# Designing a minibinder against SigR

The target is the ECF RNA polymerase sigma factor SigR from Rhodobacterales.

Target sequence: MSRFQTQLKDSLPHLWRYAYSLTRDSYRADDLVQDCVERALRKKSQWDSTRGLKPWLMTILLNLFRDRYRAQVAEVAFVEDYVGGAEDTRWEDRAKLREVVQRLHSLPEGQRQALQLVAFGGLSYAEVSDVLGVPIGTVLSRVARARASLSEVREHRKPELRSVK

Starting minibinder: MEEPEDFSISEFVEFFLENIFVPGITRAALLFLFYLDKGLGKGKSASEIFREAVEELDEEERKEFEEMIRRLNEWLRRRRR

Computed backbone of the complex, before any changes:
């Protein structure tokens, strides 16, 4: 198996997780991953093989997502809400989990994108900087703000700053 | 790998909001949240979801998951007191 084929295969779980984090729909995620792989194979000679394949794939995937969904966000929301499987889980517990997921999706776009690429794309902060086209300091601040917004501790900021270390 | 002790979804959500952004476990906590959200909608138990998630992790992710589960189990024990 070639180096490209090996790295592509190793990237598929992250690619799918990231696609699902963007679409919140398994069918849309499968379609995006398939299209991303097809485009990567066609443009294989454009890949800078001195750099990791995964960030290049995430760039392709993000661009495909933006092109496909920049005007049609509402369609995805309806599909997710009505995939109701078994009723084994209590409504209250699922509502609490869904509220946290909603908070993730309500983050400012830059913060959400940085967090999703790190968490689901499996990228380093430097690789996220390359994918999003922003300085690494901006990636760091976006991740930190996202963590603060999601944490209950954010509202109880401690006044004892810089007990520094 | 250590398995999670019995927990409710409400308990995991509280753990996530209080502890998830401790350095070293951020990705694991977001990944487990992701797998729980996906699997609960399909009627799977938390145990089934955990086992499926572990099968899909690379070595770094598995180490982070292990640390997250250790912290979750400690957090659960403290709440029982």
């Amino acid at each position: 198996m070639s180096r490209f084929q090996t790295q592509l295969k190793d990237s598929l779980p992250h690619l799918w997780r990231y696609a699902y984090s963007l679409t919140r729909d398994s069918y849309r995620a499968d379609d995006l991953v398939q299209d991303c792989v097809e485009r990567a194979l066609r443009k294989k000679s454009q890949w800078d093989s001195t750099r990791g394949l995964k960030p290049w794939l995430m760039t392709i995937l993000l661009n495909l997502f933006r092109d496909r969904y920049r005007a049609q966000v509402a369609e995805v929301a309806f599909v997710e809400d009505y995939v109701g499987g078994a009723e084994d889980t209590r409504w209250e517990d699922r509502a609490k989990l869904r509220e946290v997921v909603q908070r993730l999706h309500s983050l400012p776009e830059g913060q959400r994108q940085a967090l999703q690429l790190v968490a689901f794309g499996g990228l380093s902060y430097a690789e996220v900087s390359d994918v999003l086209g922003v300085p690494i300091g901006t990636v760091l601040s976006r991740v930190a703000r996202a963590r603060a917004s999601l944490s209950e501790v954010r509202e109880h900021r401690k006044p004892e700053l810089r007990s520094v270390k | 790998m250590e398995e999670p002790e019995d927990f409710s979804i409400s308990e995991f959500v509280e753990f996530f909001l209080e502890n998830i952004f401790v350095p070293g476990i951020t990705r694991a906590a977001l990944l487990f949240l992701f797998y729980l959200d996906k699997g609960l909608g399909k009627g799977k138990s938390a145990s089934e979801i955990f086992r499926e998630a572990v099968e899909e992790l690379d070595e770094e992710e598995r180490k982070e998951f292990e640390e997250m589960i250790r912290r979750l189990n400690e957090w659960l024990r403290r709440r029982r007191r």

No experimental measurements lie behind the structures or binding outcomes described here; all are computed predictions.

## Around the target's Arg17 and Leu97

In the first mutant, glutamate 56 to serine, the predicted interaction with the target is strengthened. Position 56, in the binder's third helix, hydrogen bonds to the target's Arg17 through its backbone, which serine does equally well. Elsewhere, binder Leu17 gains contact with target Arg154, and binder Phe34 shifts from target Arg17 to Ser21. These small adjustments do not clearly explain the gain. Ser56 is carried forward.

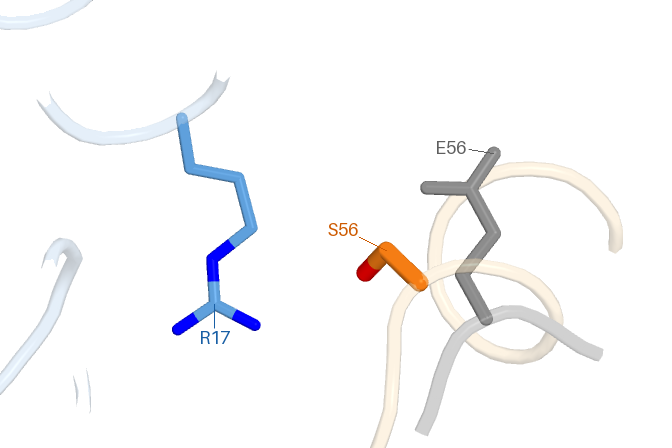
Glutamate 56 to serine beside target Arg17, with the old side chain gray, the new one orange and target residues blue. Only one of the repeated predictions is pictured each time, with dashes for its possible hydrogen bonds; some don't hold up in repeat predictions, and the text doesn't count them.

The next mutant combines valine 13 to phenylalanine with leucine 31 to aspartate. It is predicted to bind far more weakly than the best design so far. Val13, in the first helix, lies against the target's Lys96 and Leu97, and Leu31, in the second, against its Arg17 and Phe120. The mutant cannot be placed reliably on the target. Either a bulky ring at 13 or a charge at 31 could disrupt this packing, and neither change is kept.

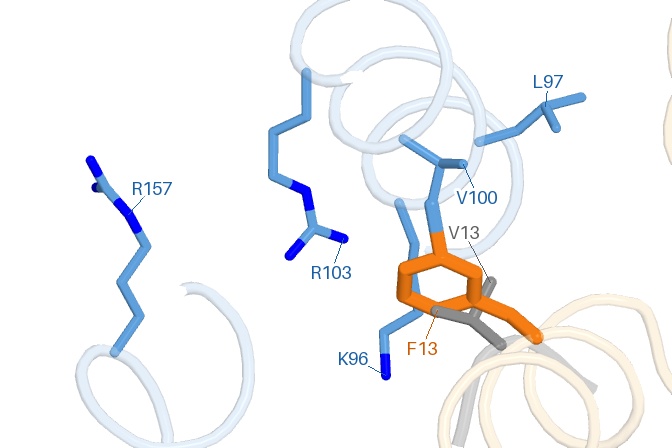
Valine 13 to phenylalanine among target Lys96, Leu97, Val100, Arg103 and Arg157.

According to the prediction, changing phenylalanine 7 to leucine, isoleucine 9 to tyrosine, phenylalanine 21 to methionine and glutamate 61 to histidine makes the binder worse at holding the target. Position 7 has no stable contact either way, and Tyr9 keeps isoleucine's partners, target Asp93 and Leu97. Met21 rests on target Arg147 instead of Ala148 and Ser151. His61, in the fourth helix, gives up glutamate's hydrogen bond to target His14 and salt bridge with Arg17. That loss is a plausible cause, though it is not isolated. The mutant is set aside.

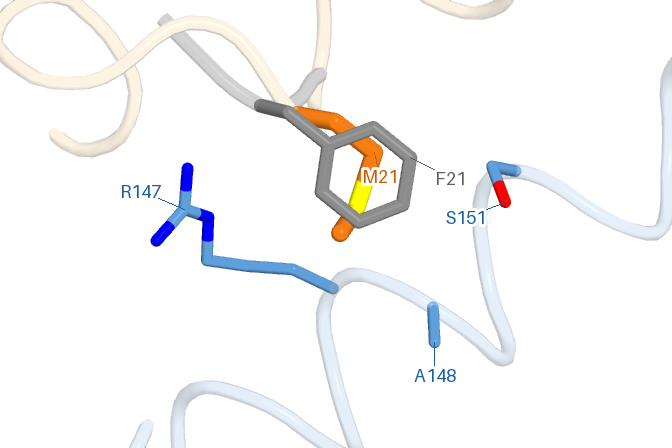
Phenylalanine 21 to methionine near target Arg147, Ala148 and Ser151.

Carrying leucine 33 to phenylalanine, the binder is expected to attach much less firmly. Leu33, in the second helix, sits on the target's Leu97 and Val100. The ring keeps both and reaches Val101, but binder Asp37 loses Val101 and binder Leu31 loses target Phe120. The larger side chain probably fits this hydrophobic patch only by displacing its neighbors, so leucine stays.

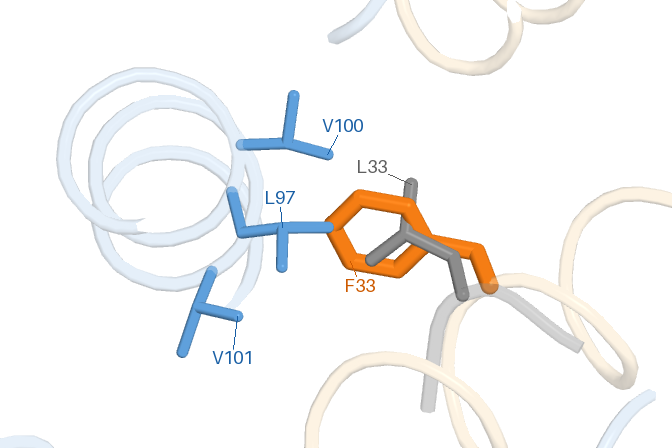
Leucine 33 to phenylalanine against target Leu97, Val100 and Val101.

## The surface near the target's Arg147

In the phenylalanine 21 to glutamate mutant, the modelled interaction is strengthened. This residue lies in the loop after the binder's first helix. Glutamate preserves the backbone hydrogen bond to target Arg147, lies along Arg147 and Ser151, and adds a hydrogen bond to Ser151. This rather polar surface may suit a flexible polar side chain better than an aromatic ring. Glu21 is carried forward.

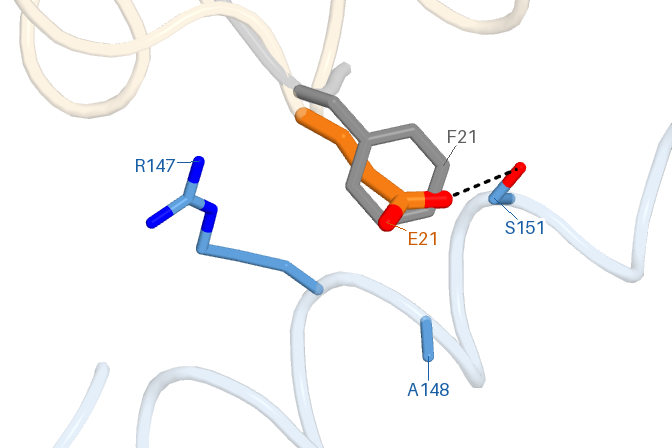
Phenylalanine 21 to glutamate beside target Arg147, Ala148 and Ser151.

With aspartate 6 to proline and threonine 26 to aspartate, the binder is predicted to bind more strongly than the best design so far. Position 6 makes no lasting target contact in either form. In the second helix, Thr26 merely rests against target Arg147, whereas Asp26 forms a salt bridge with it. This charge pairing is the likelier source of the gain, although proline may also contribute. Both changes are kept, despite the loss of a salt bridge between binder Asp37 and target Arg24.

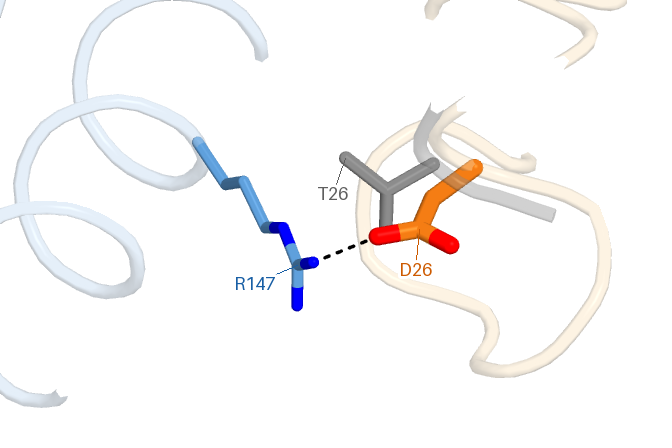
Threonine 26 to aspartate next to target Arg147.

## The binder's second helix and its neighbors

The prediction is that phenylalanine 34 to asparagine leaves the binder worse at holding the target. Phe34 spreads across the target's Tyr20, Ser21 and Phe120. Asparagine retains only Phe120 from this set and hydrogen bonds to target Arg24. The new bond apparently cannot make up for a broad ring lying among aromatic residues, and Phe34 stays.

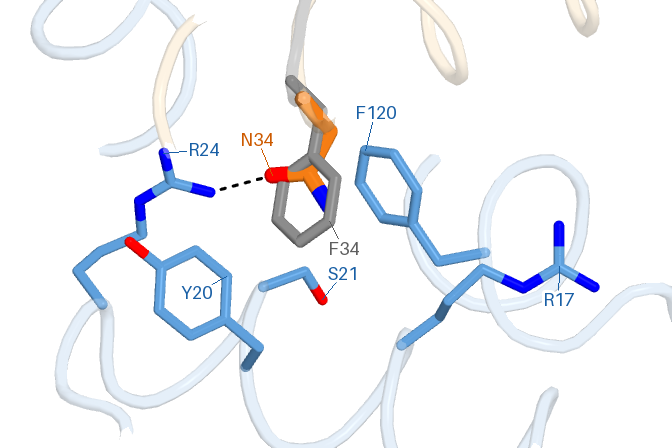
Phenylalanine 34 to asparagine among target Arg17, Tyr20, Ser21, Arg24 and Phe120.

Carrying leucine 33 to isoleucine, the binder is expected to attach about as firmly as before. Isoleucine keeps target Leu97 but no longer reaches Val100, while binder Leu30 gains contact with target Phe120. Matching leucine's size and hydrophobicity seems to be enough here. With no clear advantage, the change is not adopted.

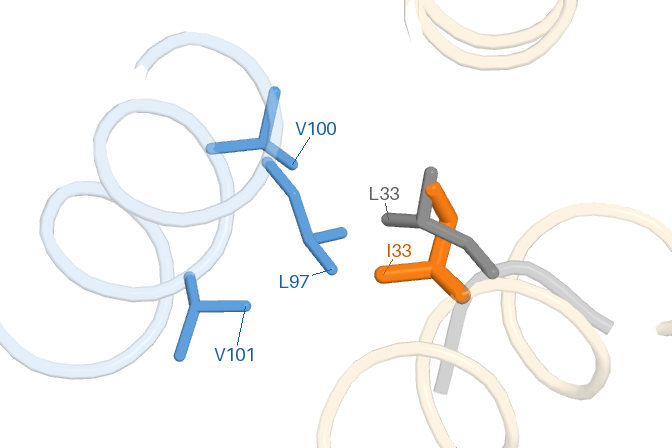
Leucine 33 to isoleucine against target Leu97, Val100 and Val101.

In the leucine 33 to glutamate mutant, the predicted interaction is greatly weakened. Like isoleucine, glutamate touches target Leu97 and loses Val100, so that loss alone cannot explain the result. The likelier cost is placing a carboxylate against hydrocarbon, where it sheds water without finding a partner. Leu33 is retained.

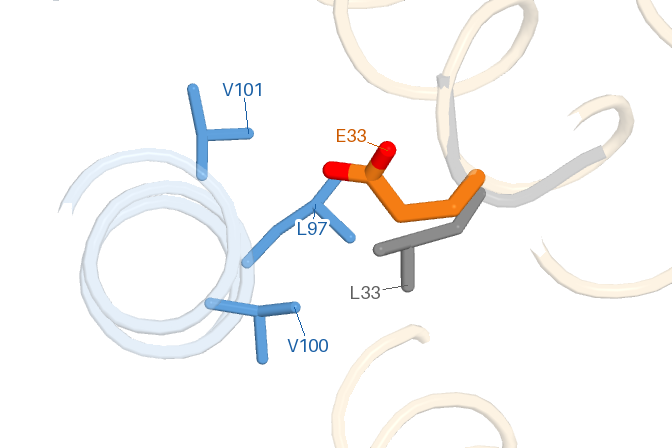
Leucine 33 to glutamate against target Leu97, Val100 and Val101.

The next mutant combines valine 13 to isoleucine, glutamate 21 to proline, aspartate 37 to glutamate and lysine 38 to arginine. It is predicted to bind more weakly than the best design so far. Ile13 keeps valine's contacts. Glu37 stays on target Leu97 and Val101 and adds a salt bridge with Arg24, while Arg38 trades packing on target Trp16 for a hydrogen bond to Ser26. Pro21, however, only grazes target Ser151, losing glutamate's contact with Arg147 and hydrogen bonds to Ala148 and Ser151. Proline may be the main cost, but the changes cannot be separated, and all are dropped.

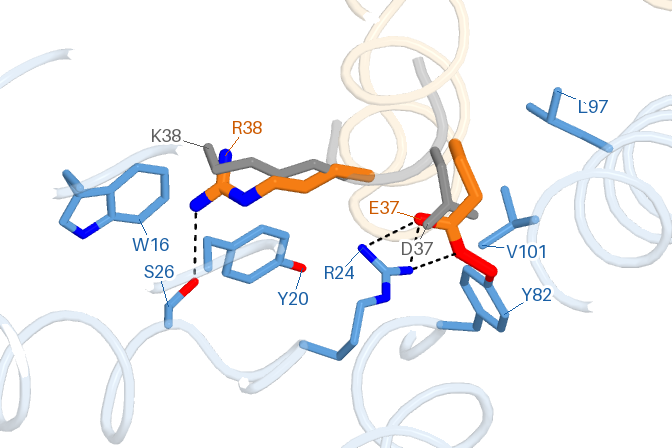
Aspartate 37 to glutamate and lysine 38 to arginine, with target Trp16, Tyr20, Arg24, Ser26, Leu97 and Val101.

According to the prediction, changing aspartate 37 to asparagine, serine 56 to histidine, aspartate 58 to isoleucine and glutamate 61 to glutamine makes the binder far worse at holding the target. Asn37 packs as aspartate does. His56 loses the backbone hydrogen bond to target Arg17, and Ile58 hardly reaches His14, which aspartate lies against. Gln61 still touches His14 but loses both the hydrogen bond to it and the salt bridge with Arg17. Dismantling this polar cluster probably accounts for the decline, and none of the changes is kept.

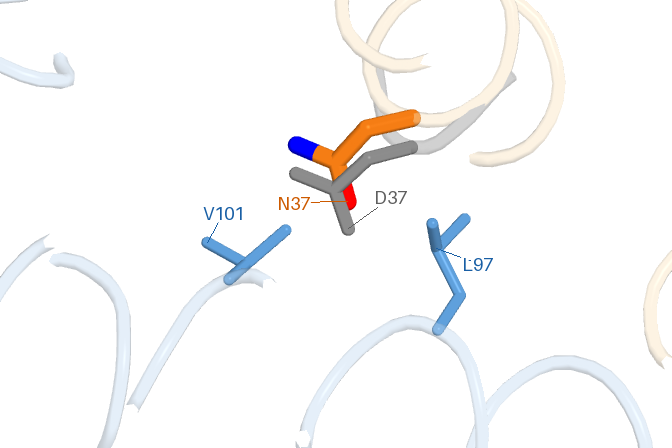
Aspartate 37 to asparagine beside target Leu97 and Val101.

Carrying isoleucine 20 to threonine, glutamate 21 to lysine, leucine 33 to lysine and leucine 57 to glutamate, the binder is expected to attach far less firmly. Beforehand, Ile20 and Glu21 lie by the target's Arg147 and Ser151, Leu33 covers its hydrophobic patch, and Leu57 just brushes its Arg17. Afterward, no trustworthy binding arrangement emerges. Given the result with glutamate at 33, a charged lysine there is a strong suspect, though not a proven one. The mutant is discarded.

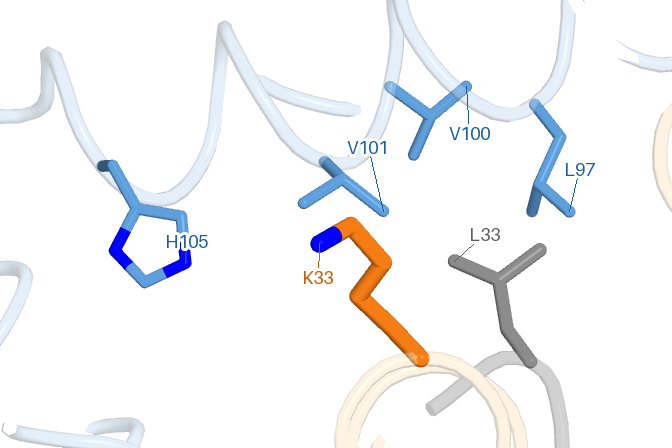
Leucine 33 to lysine, overlaid on the earlier design's pose, with target Leu97, Val100, Val101 and His105.

## The binder's first helix and nearby contacts

In the mutant with glutamate 14 to aspartate, phenylalanine 32 to glycine, phenylalanine 50 to leucine and phenylalanine 65 to tyrosine, the predicted interaction is strengthened. Glu14 has no consistent partner, but the shorter Asp14 forms salt bridges with the target's Lys96 and Arg157, and binder Ser10 gains a hydrogen bond to Lys96. Positions 32, 50 and 65 make no stable target contact before or after. Asp14 offers the most direct explanation, although the others could act through the binder's fold. All four changes are carried forward.

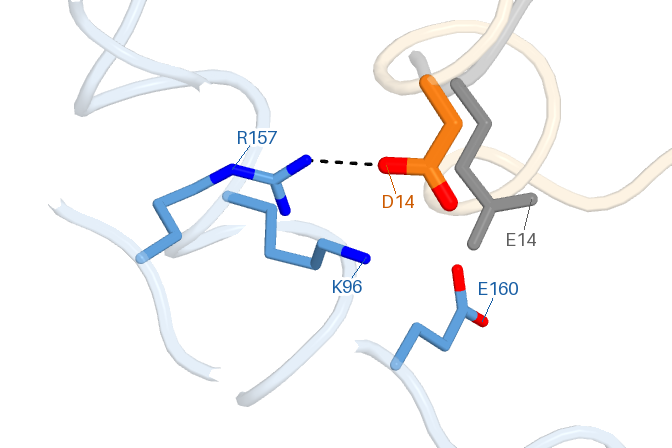
Glutamate 14 to aspartate near target Lys96, Arg157 and Glu160.

With glutamate 18 to methionine, the binder is predicted to bind about as strongly as the best design so far. Glu18, in the first helix, rests on target Arg154, whereas methionine finds no regular partner. The lost contact therefore appears to matter little. Glu18 stays, since nothing is clearly gained.

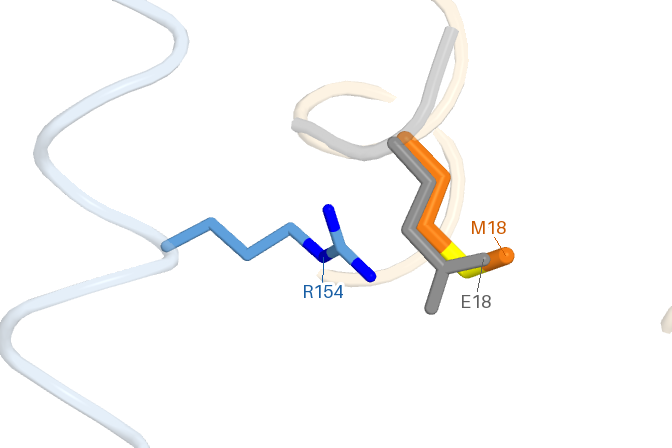
Glutamate 18 to methionine near target Arg154.

The prediction is that aspartate 14 to lysine, isoleucine 20 to aspartate, glutamate 21 to lysine and arginine 79 to tryptophan together make the binder worse at holding the target. Lys14 loses the salt bridges with target Lys96 and Arg157, which may now repel it. Positions 20 and 21 both let go of target Arg147 and Ser151, and position 79 has no steady contact in either form. Several losses coincide, so no single change can be blamed, and none is kept.

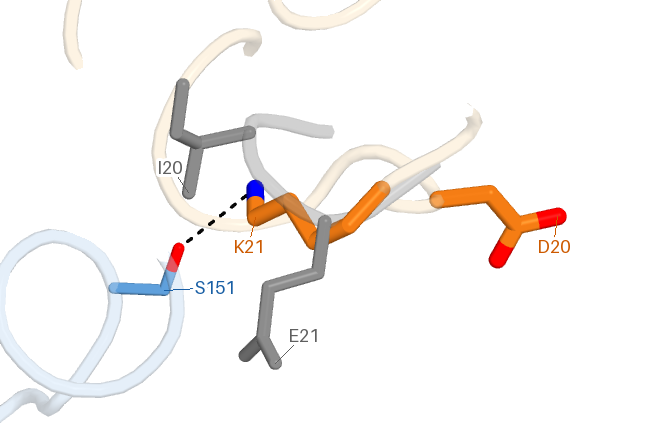
Isoleucine 20 to aspartate and glutamate 21 to lysine near target Ser151, with the old binder overlaid on the new pose.

Carrying phenylalanine 34 to valine, in the second helix, the binder is expected to attach less firmly. Valine still touches the target's Tyr20 and Phe120 but falls short of Arg17 and Ser21. Taken with the asparagine mutant, this suggests that the site needs the ring's size as well as its hydrophobicity. Phe34 is retained.

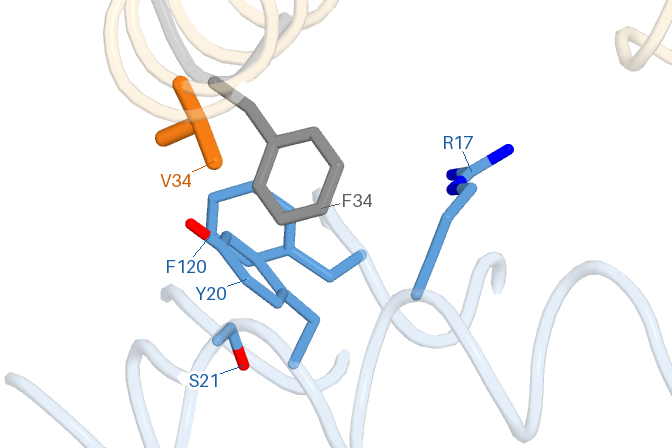
Phenylalanine 34 to valine among target Arg17, Tyr20, Ser21 and Phe120.

In the mutant with glutamate 21 to lysine alone, the predicted interaction is essentially preserved. Lysine loses the hydrogen bond to target Ser151, but lies along Arg147 and Ser151 and makes a backbone hydrogen bond to Arg147. Neither negative charge nor the Ser151 bond seems essential, and the weaker predictions for earlier Lys21 mutants probably owe more to their other changes. Glu21 stays.

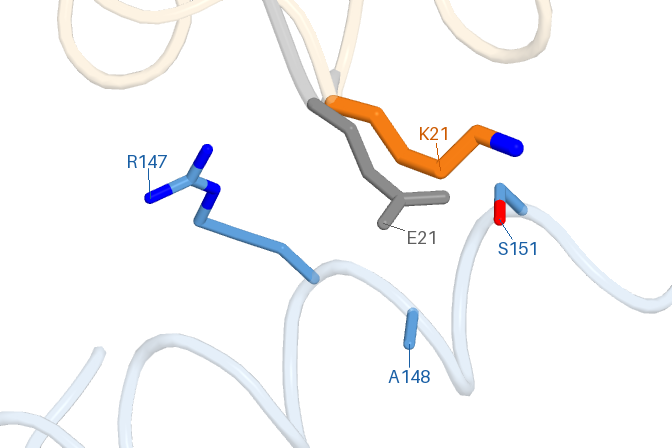
Glutamate 21 to lysine beside target Arg147, Ala148 and Ser151.

## What SigR asks of a binder

The best design overall carries Pro6, Asp14, Glu21, Asp26, Gly32, Leu50, Ser56 and Tyr65. It is predicted to bind far better than the starting design, with a confidently modelled interface.

Final sequence: MEEPEPFSISEFVDFFLENIEVPGIDRAALLGLFYLDKGLGKGKSASEILREAVESLDEEERKEYEEMIRRLNEWLRRRRR

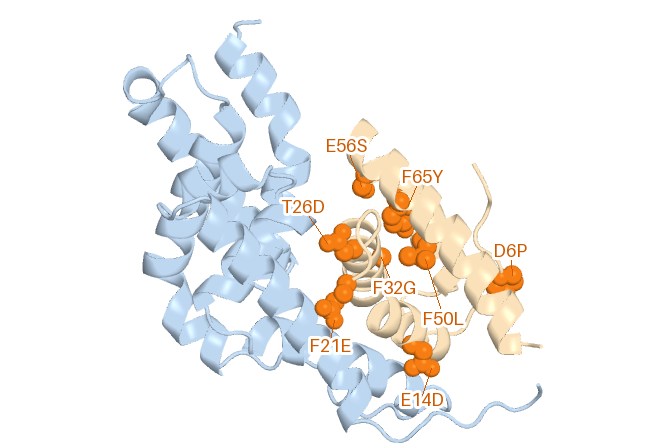
The final complex, with the target pale blue, the binder pale orange and side chains that differ from the start as orange spheres.

The predictions favor a closely fitted hydrophobic center. Binder position 33 needs a medium aliphatic side chain, leucine or isoleucine, against the target patch of Leu97, Val100 and Val101. Position 34 favors a large ring across target Tyr20 and Phe120. Binder Val13, Leu30 and Leu31 extend this packing, though none is changed on its own.

Around that center, the favored designs set acidic residues against the target's basic ones: Asp14 at Lys96 and Arg157, Asp26 at Arg147, and Glu61 at Arg17 and His14. This evidence comes from combined changes and is less certain. Serine is preferred to glutamate at binder position 56, position 21 accepts a long polar side chain of either charge, and position 18 tolerates methionine.

The predictions argue against a charge or an aromatic ring at 33, a smaller side chain at 34, and combinations that strip away the polar contacts with the target's His14 and Arg17.